A tryptophan on a β-strand is the most distinctive residue of this site on the antitoxin HicB. Around it, strands, loops and a helix present a mixture of hydrophobic, polar and acidic side chains to a 65-residue minibinder.

Target sequence: MHTYQVDVTRDGKWWMITVPELNGYIGADGAINLSTVTQARRISEVPSQAKDFICTVTDMAPSEVDLHITIYVDDIDVTDRANKLAAERQTAERHAAAAAAEAKSLARELAARGVPVRDVGEVLGVSFQRAQQLISA

Starting binder: MDYERVVRELLAAKDDEEVKEALRRIVEEHGGELSEEAIIAMQRVLMEFGVGNSVFHRALRKRRR

This is the structural model for those sequences.
């Protein structure tokens, strides 16, 4: 198993795929690879096109090849920005879950002290039906 | 450098076998002198005509010994 660096950039309507480790790669037959570049029209094709390129040059089986893909559009590090966005979404999900848990806790505490379900809903800013769900769950 | 001429030769090819033969001649004549620009242009032509990239990458090799 070998992980290849795959540098992806945009040129016009093409996704340019560069695999630096293939530079001057010498095959078992002694032939020297002349190109580190291949291309794809759609970003979804990049992993398969890169793997096909590497396997063709190296004669490795696809199961022996992993890819580390980095994407740039001009000076924008798309991979980095996408990873940061994913992390931010995960944080937002955790906060939403915490808020839901607190709402349930408060609803139950209020109901236990005799607050009517409709008033619990008003306090929490939810419907009567939603307040009932929080108290009963 | 000569990417326009190279592209013209590939456009004259009628099937995968003619593409392979044309690429072999181009590599033999220009080998290590092929610019990255020419390589990119050749590949774009082949992809637009539906020729598989493996045909291209197998041909784009230079025998040293």
């Amino acid at each position: 198993m070998h992980t290849y660096q795959v540098d992806v950039t945009r040129d016009g309507k093409w996704w340019m795929i560069t695999v630096p480790e293939l530079n001057g790669y010498i095959g078992a037959d002694g032939a020297i690879n002349l190109s580190t570049v291949t291309q794809a029209r759609r970003i979804s094709e990049v992993p398969s096109q890169a793997k096909d390129f590497i396997c063709t040059v190296t004669d490795m089986a696809p199961s022996e090849v992993d890819l580390h893909i980095t994407i740039y559009v001009d000076d924008i590090d798309v991979t980095d920005r996408a990873n940061k966005l994913a992390a931010e979404r995960q944080t937002a999900e955790r906060h939403a879950a915490a808020a839901a848990a607190e709402a349930k806790s408060l609803a139950r505490e209020l109901a236990a002290r005799g607050v009517p379900v409709r008033d619990v809903g008003e306090v929490l800013g939810v419907s009567f039906q939603r307040a009932q769900q929080l108290i009963s769950a | 450098m000569d990417y326009e001429r190279v592209v013209r030769e590939l456009l004259a090819a009628k099937d995968d076998e003619e593409v392979k033969e044309a690429l072999r001649r181009i590599v033999e004549e220009h080998g290590g002198e092929l610019s990255e620009e020419a390589i990119i242009a050749m590949q774009r032509v082949l992809m637009e005509f539906g020729v598989g990239n493996s045909v291209f990458h197998r041909a784009l090799r230079k025998r040293r010994r």

The structures are models, and every gain, loss or tie in binding is computed rather than measured. Each round makes one or more replacements in the incumbent, the best design so far, and is compared with it. Replacements and position numbers refer to the binder, and HicB residues are marked as the target's.

At the start, the binder's third helix lies against target W14, M16 and the stretch from S35 to Q39. Its fourth helix meets target T38, F53 and T56, and its C-terminal tail runs alongside target D29 to L34.

## Round 1: Positions 44 and 47

R44N/M47N is predicted to bind much more weakly. In the third helix, R44 forms a salt bridge with target D11, hydrogen-bonds to target Q39, and joins M47 in packing against target W14 and Q39. The variant cannot be placed reliably on HicB. Two short amides probably cover the tryptophan poorly, and neither offers a charge to the aspartate.

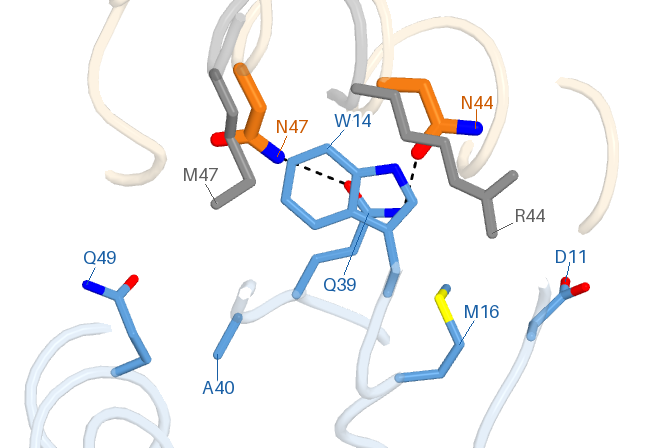
R44N/M47N near target D11, W14 and Q39, with old side chains in gray, new ones in orange and target residues in blue. In every panel, a dashed line is a polar contact in that particular model; the discussion ignores those that don't recur across predictions.

## Round 2: Positions 36, 60 and 62

Predicted affinity is far lower with E36M/L60Y/K62R. E36, in the third helix, rests on target V37. In the tail, L60 and K62 make backbone hydrogen bonds to target L34 and I32 respectively, and both pack against that leucine. No dependable complex emerges. Bulkier side chains may disturb the backbone pairing, but the three replacements cannot be separated.

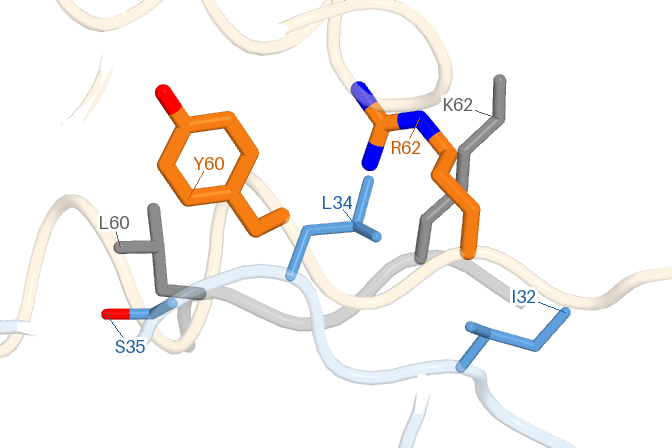
L60Y and K62R beside target I32, L34 and S35.

## Round 3: Positions 57, 61 and 62

H57W/R61W/K62M is predicted to diminish binding sharply. H57, in the fourth helix, hydrogen-bonds to target T38 and touches target F53, while R61 in the tail pairs with target D29. The variant's placement is uncertain. Lost polar partners, crowding by the tryptophans and the changed neighbor of target L34 at position 62 could each contribute.

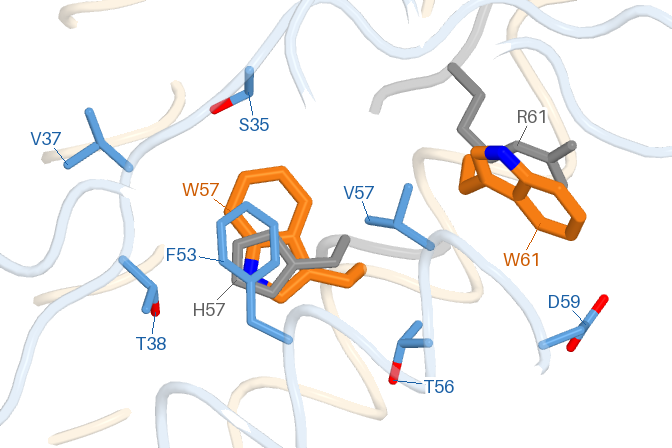
R61W and H57W with target T38, F53, T56 and D59.

## Round 4: Position 43

Q43H is predicted to be harmless, with no clear gain, and is not adopted. The third-helix glutamine hydrogen-bonds to target T38 and Q39. Histidine keeps the packing against T38 but loses those bonds in this model. Elsewhere, binder V27 reaches target L34 and binder H57 stops packing on target T38. The glutamine's hydrogen bonds appear dispensable.

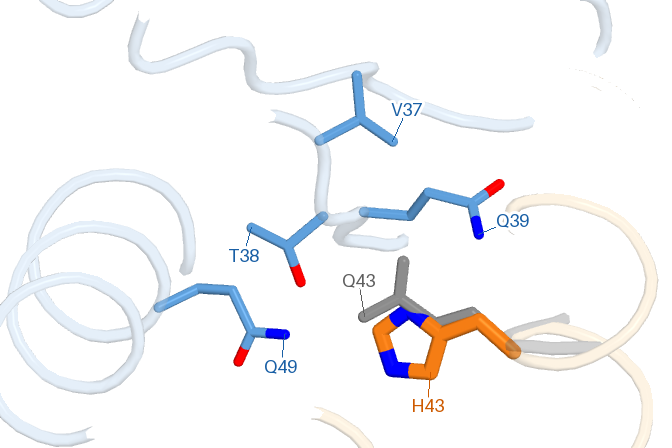
Q43H next to target V37, T38 and Q39.

## Round 5: Positions 44 and 62

With R44Q/K62V, the design is predicted to bind far worse, and its pose is unresolved. Glutamine can hydrogen-bond but cannot reproduce the arginine's salt bridge to target D11. Valine lacks the long lysine stem that lies against target L34. Either loss could be responsible.

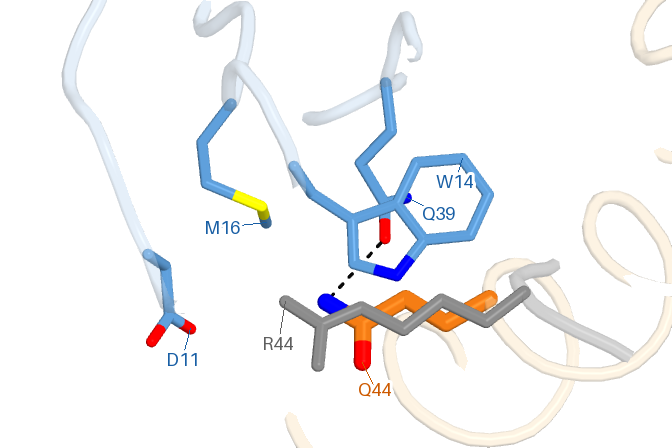
R44Q facing target D11, W14, M16 and Q39.

## Round 6: Positions 60 and 63

L60K/R63Q is predicted to be very harmful. It puts a charge where leucine packs on target L34 and removes the salt bridge between binder R63 and target D29. Modelling yields no trustworthy arrangement, and with two tail residues changed, the cause remains open.

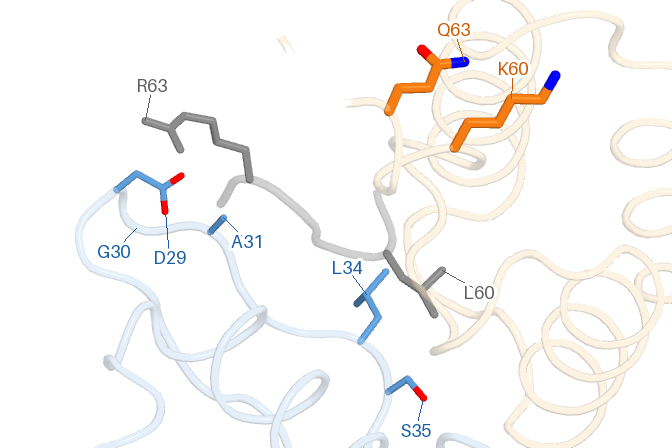
L60K/R63Q laid onto the earlier design's pose, near target D29, A31 and L34.

## Round 7: Positions 38 and 43

A38L/Q43H is predicted to bind more tightly and becomes the incumbent. H43 again packs on target T38, while binder H57 loses that packing. Position 38, in the third helix, has no consistent contact with HicB as either alanine or leucine. Since Q43H alone was neutral, the gain points to A38L or the combination. The contacts do not explain it, though leucine might steady the binder's own fold.

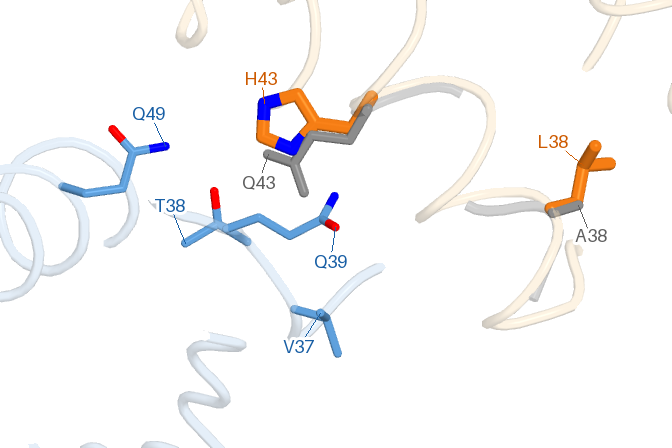
Q43H and A38L with target V37, T38, Q39 and Q49.

## Round 8: Positions 53, 58 and 61

Predicted affinity is lower for N53D/R58L/R61K. In the fourth helix, D53 keeps the asparagine's hydrogen bond to target Q49, and L58 still touches target T56 but loses the arginine's salt bridge to target D59. In the tail, K61 keeps the packing on target A31 without the bridge to target D29. Weaker charge pairing with this acidic surface is a plausible cause.

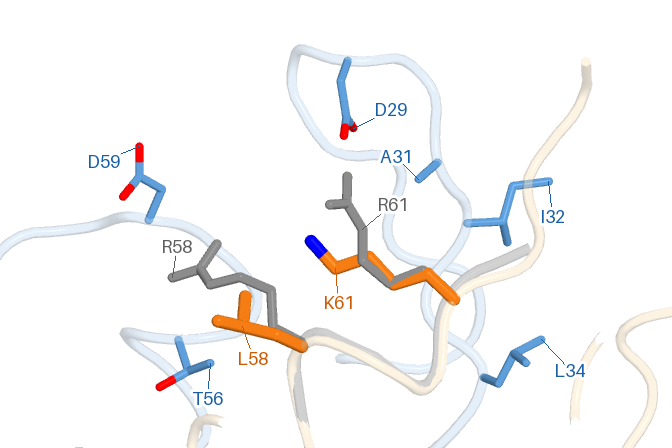
R61K and R58L near target D29, A31, T56 and D59.

## Round 9: Position 61

R61N alone is predicted to bind much worse, leaving no well-defined complex. Arginine packs on target A31 and pairs with target D29, whereas asparagine is short and neutral. Together with the tryptophan and lysine variants, this suggests that the position needs both reach and a guanidinium group, although those two came with other replacements.

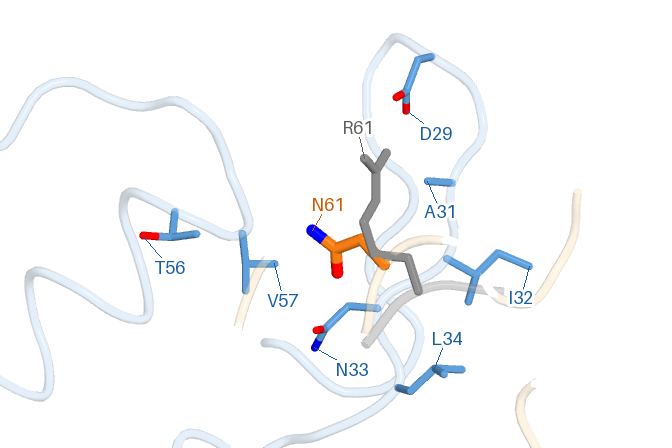
R61N alongside target D29, A31, I32 and L34.

## Round 10: Positions 44, 47 and 53

R44S/M47W/N53Q is predicted to diminish binding greatly. The binder shifts on the target. S44 only grazes target W14 and Q39, and the bridge to target D11 is gone. W47 packs on target W14 and R41, and Q53 hydrogen-bonds to target T38, D52 and the Q49 backbone. Binder I40 loses its hold on target V37 and Q39. The new contacts apparently cannot offset the lost ones.

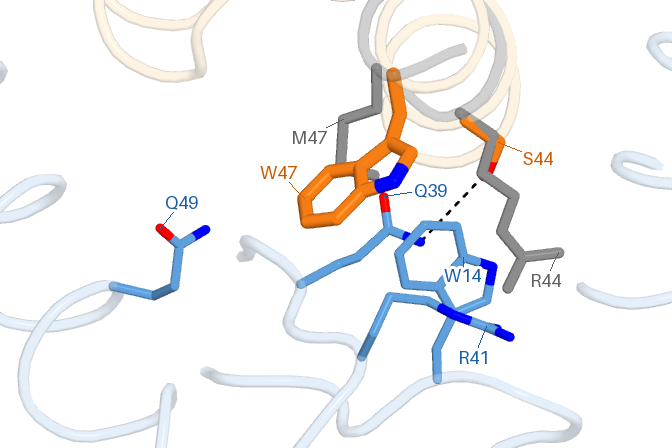
R44S and M47W near target W14, Q39 and R41, with the old binder laid onto the new pose.

## Round 11: Position 60

Predicted affinity falls steeply with L60A, and the binder has no credible placement. The incumbent's L60 hydrogen-bonds to target L34 through its backbone, which alanine could also do, so that bond alone does not explain the result. The leucine side chain, which packs on target L34 in the starting model, may hold the tail in position. The earlier tyrosine and lysine variants fit a need for an aliphatic group of this size.

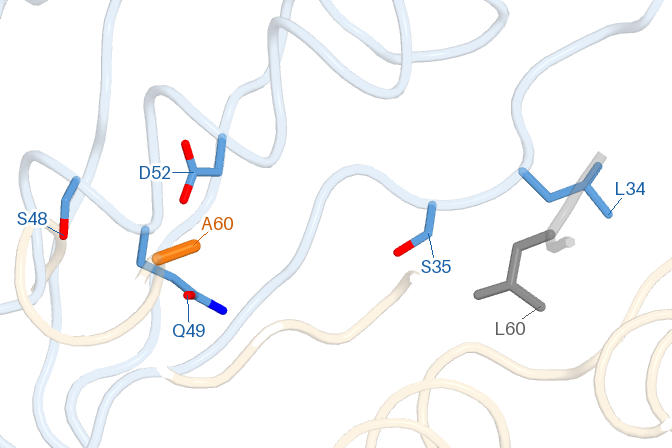
L60A laid onto the earlier design's pose, beside target L34, S35 and D52.

## Round 12: Position 44

R44E is predicted to bind far more weakly, and the model cannot settle on a pose. Glutamate would bring a negative charge toward target D11, likely turning attraction into repulsion. It also lacks the flat guanidinium group that suits an aromatic neighbor such as target W14.

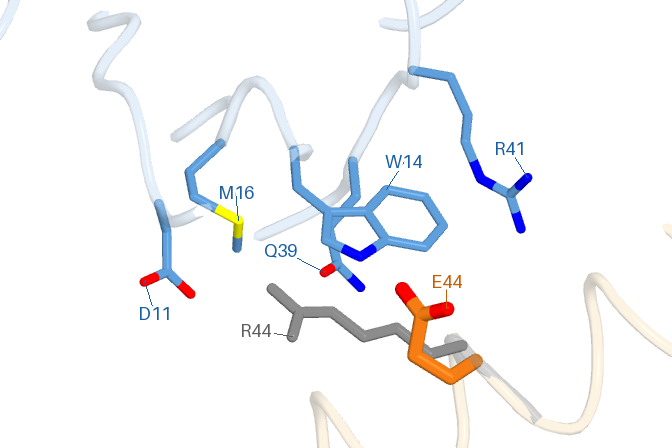
R44E laid onto the earlier design's pose, near target D11, W14 and Q39.

## Round 13: Positions 44, 48 and 62

R44V/E48N/K62F is predicted to be strongly harmful, with no reliable pose. E48, in the third helix, only brushes target R41, so the other two replacements are likelier causes. Valine gives up the arginine's reach and polar bonds, and phenylalanine puts a rigid ring where lysine lies against target L34.

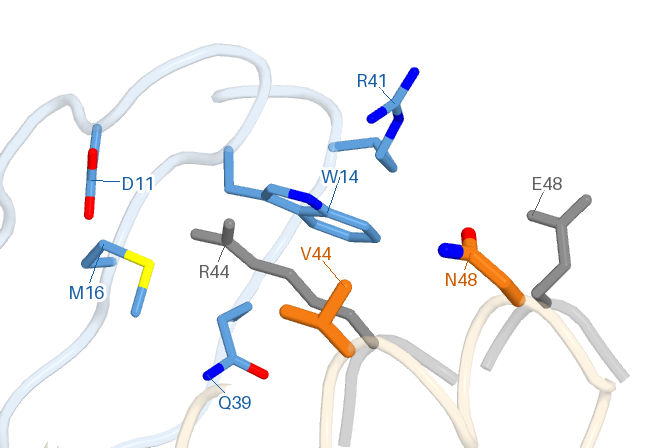
R44V and E48N with target D11, W14, Q39 and R41.

## Round 14: Positions 39 and 58

The I39T/R58W variant is predicted to bind far worse. I39 in the third helix packs on target S35, which the smaller threonine hardly reaches. W58 makes only glancing contact with target T56 and cannot keep the salt bridge to target D59. Binder H57 gains contacts with target T38 and D52, but these seem insufficient to make up for loosening both helices.

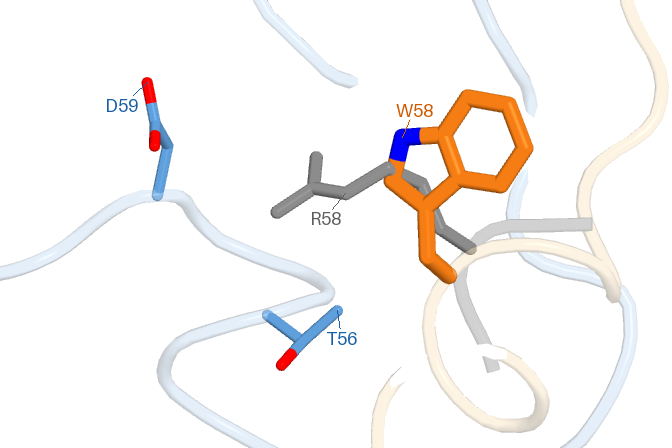
R58W near target T56 and D59.

## Round 15: Position 44

On its own, R44N is predicted to bind much more weakly, and the binder's position is again in doubt. M47 is intact this time, so losing the arginine is enough for a large drop. Unlike glutamate, asparagine adds no negative charge, which suggests that the arginine's own interactions with target D11, W14 and Q39 are needed.

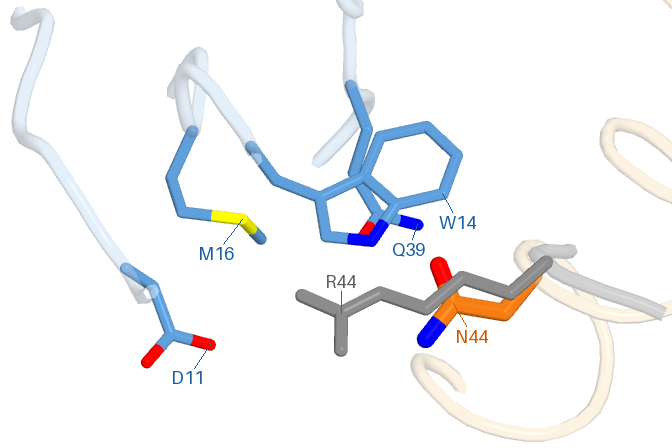
R44N laid onto the earlier design's pose, facing target D11, W14 and Q39.

## Round 16: Position 36

E36R is predicted to boost binding and is carried forward. Arginine preserves the glutamate's packing on target V37 and adds a hydrogen bond to target T18, on a strand. Binder I39 also gains packing on target V37, and binder I40 on target Q39. The longer, hydrogen-donating side chain may seat this end of the third helix more closely.

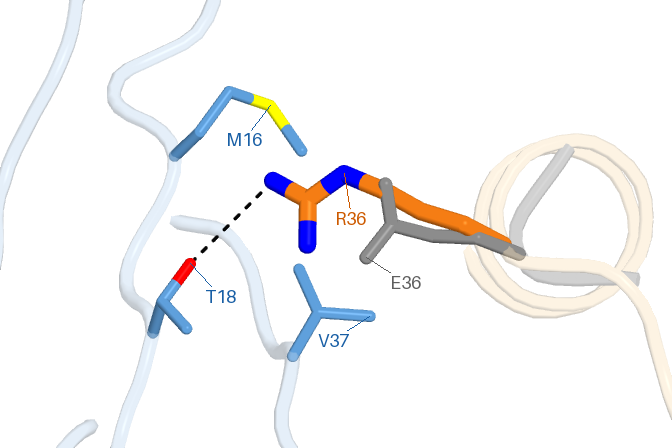
E36R with target M16, T18 and V37.

## Round 17: Position 63

With R63Y, predicted affinity is about the same, so the incumbent stands. Tyrosine trades the salt bridge to target D29 for a hydrogen bond and packs on target A31, while binder I39 loses contact with target V37. Unlike position 61, this tail position seems able to do without its charge.

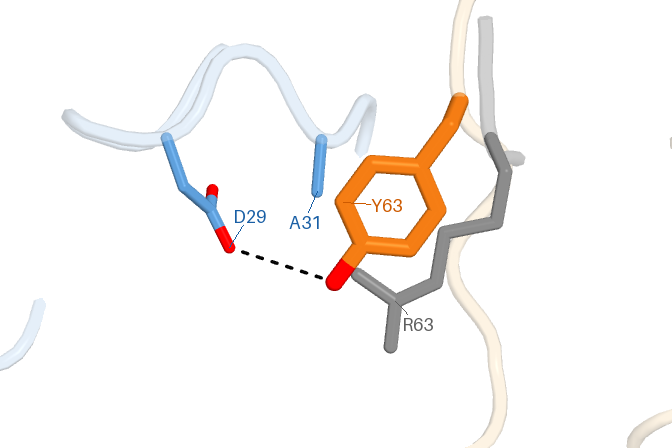
R63Y beside target D29 and A31.

## Round 18: Positions 55, 59 and 63

V55D/A59I/R63Y is predicted to bind better and takes over as the incumbent. Y63 hydrogen-bonds to target D29 and lies across target D29, G30 and A31. Positions 55 and 59, in the fourth helix, make no lasting target contact before or after.

Nearby, binder N53 gains hydrogen bonds to target T38 and the Q39 backbone, and binder S54 to target T56. Binder V27 and I39 lose packing on target L34 and V37 respectively, and binder I40 loses its backbone bond to target Q39. Because R63Y alone was neutral, the helix replacements probably contribute, perhaps by adjusting how the helix sits, but neither is isolated.

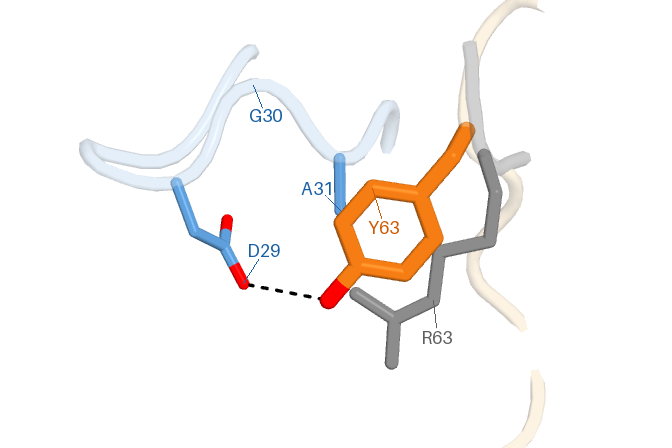
R63Y against target D29, G30 and A31.

## Round 19: Position 40

I40V is predicted to bind more weakly and is set aside. Valine touches target M16 and V37 just as isoleucine does in the third helix, but binder N53 loses its hydrogen bond to target T38. The missing carbon may leave this hydrophobic patch less well filled.

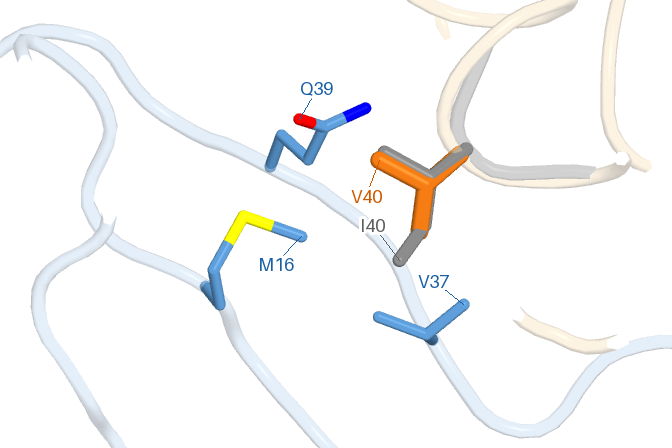
I40V near target M16, V37 and Q39.

## The resulting design

The best design is the incumbent from round 18, which carries E36R/A38L/Q43H/V55D/A59I/R63Y. It is predicted to bind much more tightly than the starting binder, and its interface is modelled with confidence.

Final binder: MDYERVVRELLAAKDDEEVKEALRRIVEEHGGELSRELIIAMHRVLMEFGVGNSDFHRILRKYRR

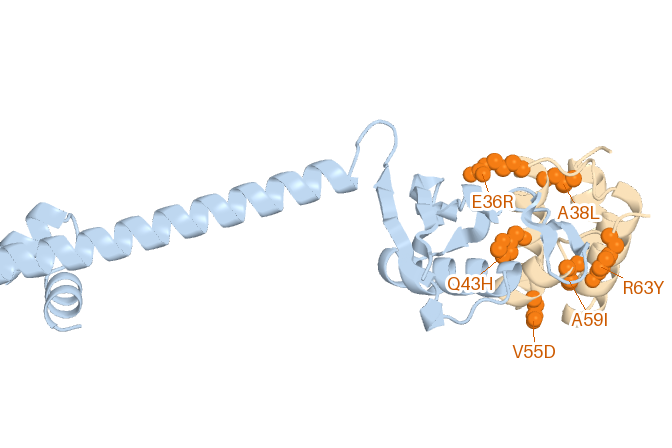
The whole final complex, with the target in pale blue, the binder in pale orange and side chains that differ from the start as orange spheres.

## What HicB asks of a binder

The predictions favor a binder held at both the third helix and the tail. In the helix, they favor arginine at 44, reaching target D11 while lying against target W14 and Q39. Isoleucine at 40 suits target M16 and V37 better than valine, and arginine at 36 adds a bond to target T18. Position 43 accepts glutamine or histidine.

In the tail, the models favor leucine at 60 beside target L34 and arginine at 61 for target D29, with backbone pairing from positions 60 and 62 to target L34 and I32. Position 63 accepts arginine or tyrosine. Between these anchors, polar N53, S54 and H57 hydrogen-bond to target T38, Q49 and T56.

Binder I39, M47, H57, R58 and K62 are sensible to keep, though they were changed only in combinations. Positions 38, 55 and 59 merit exploring, since predicted gains accompanied replacements there without direct contact. The clearest things to avoid are shortening or neutralizing the arginines at 44 and 61, placing an acid opposite target D11, and trimming the hydrophobic side chains at 40 and 60.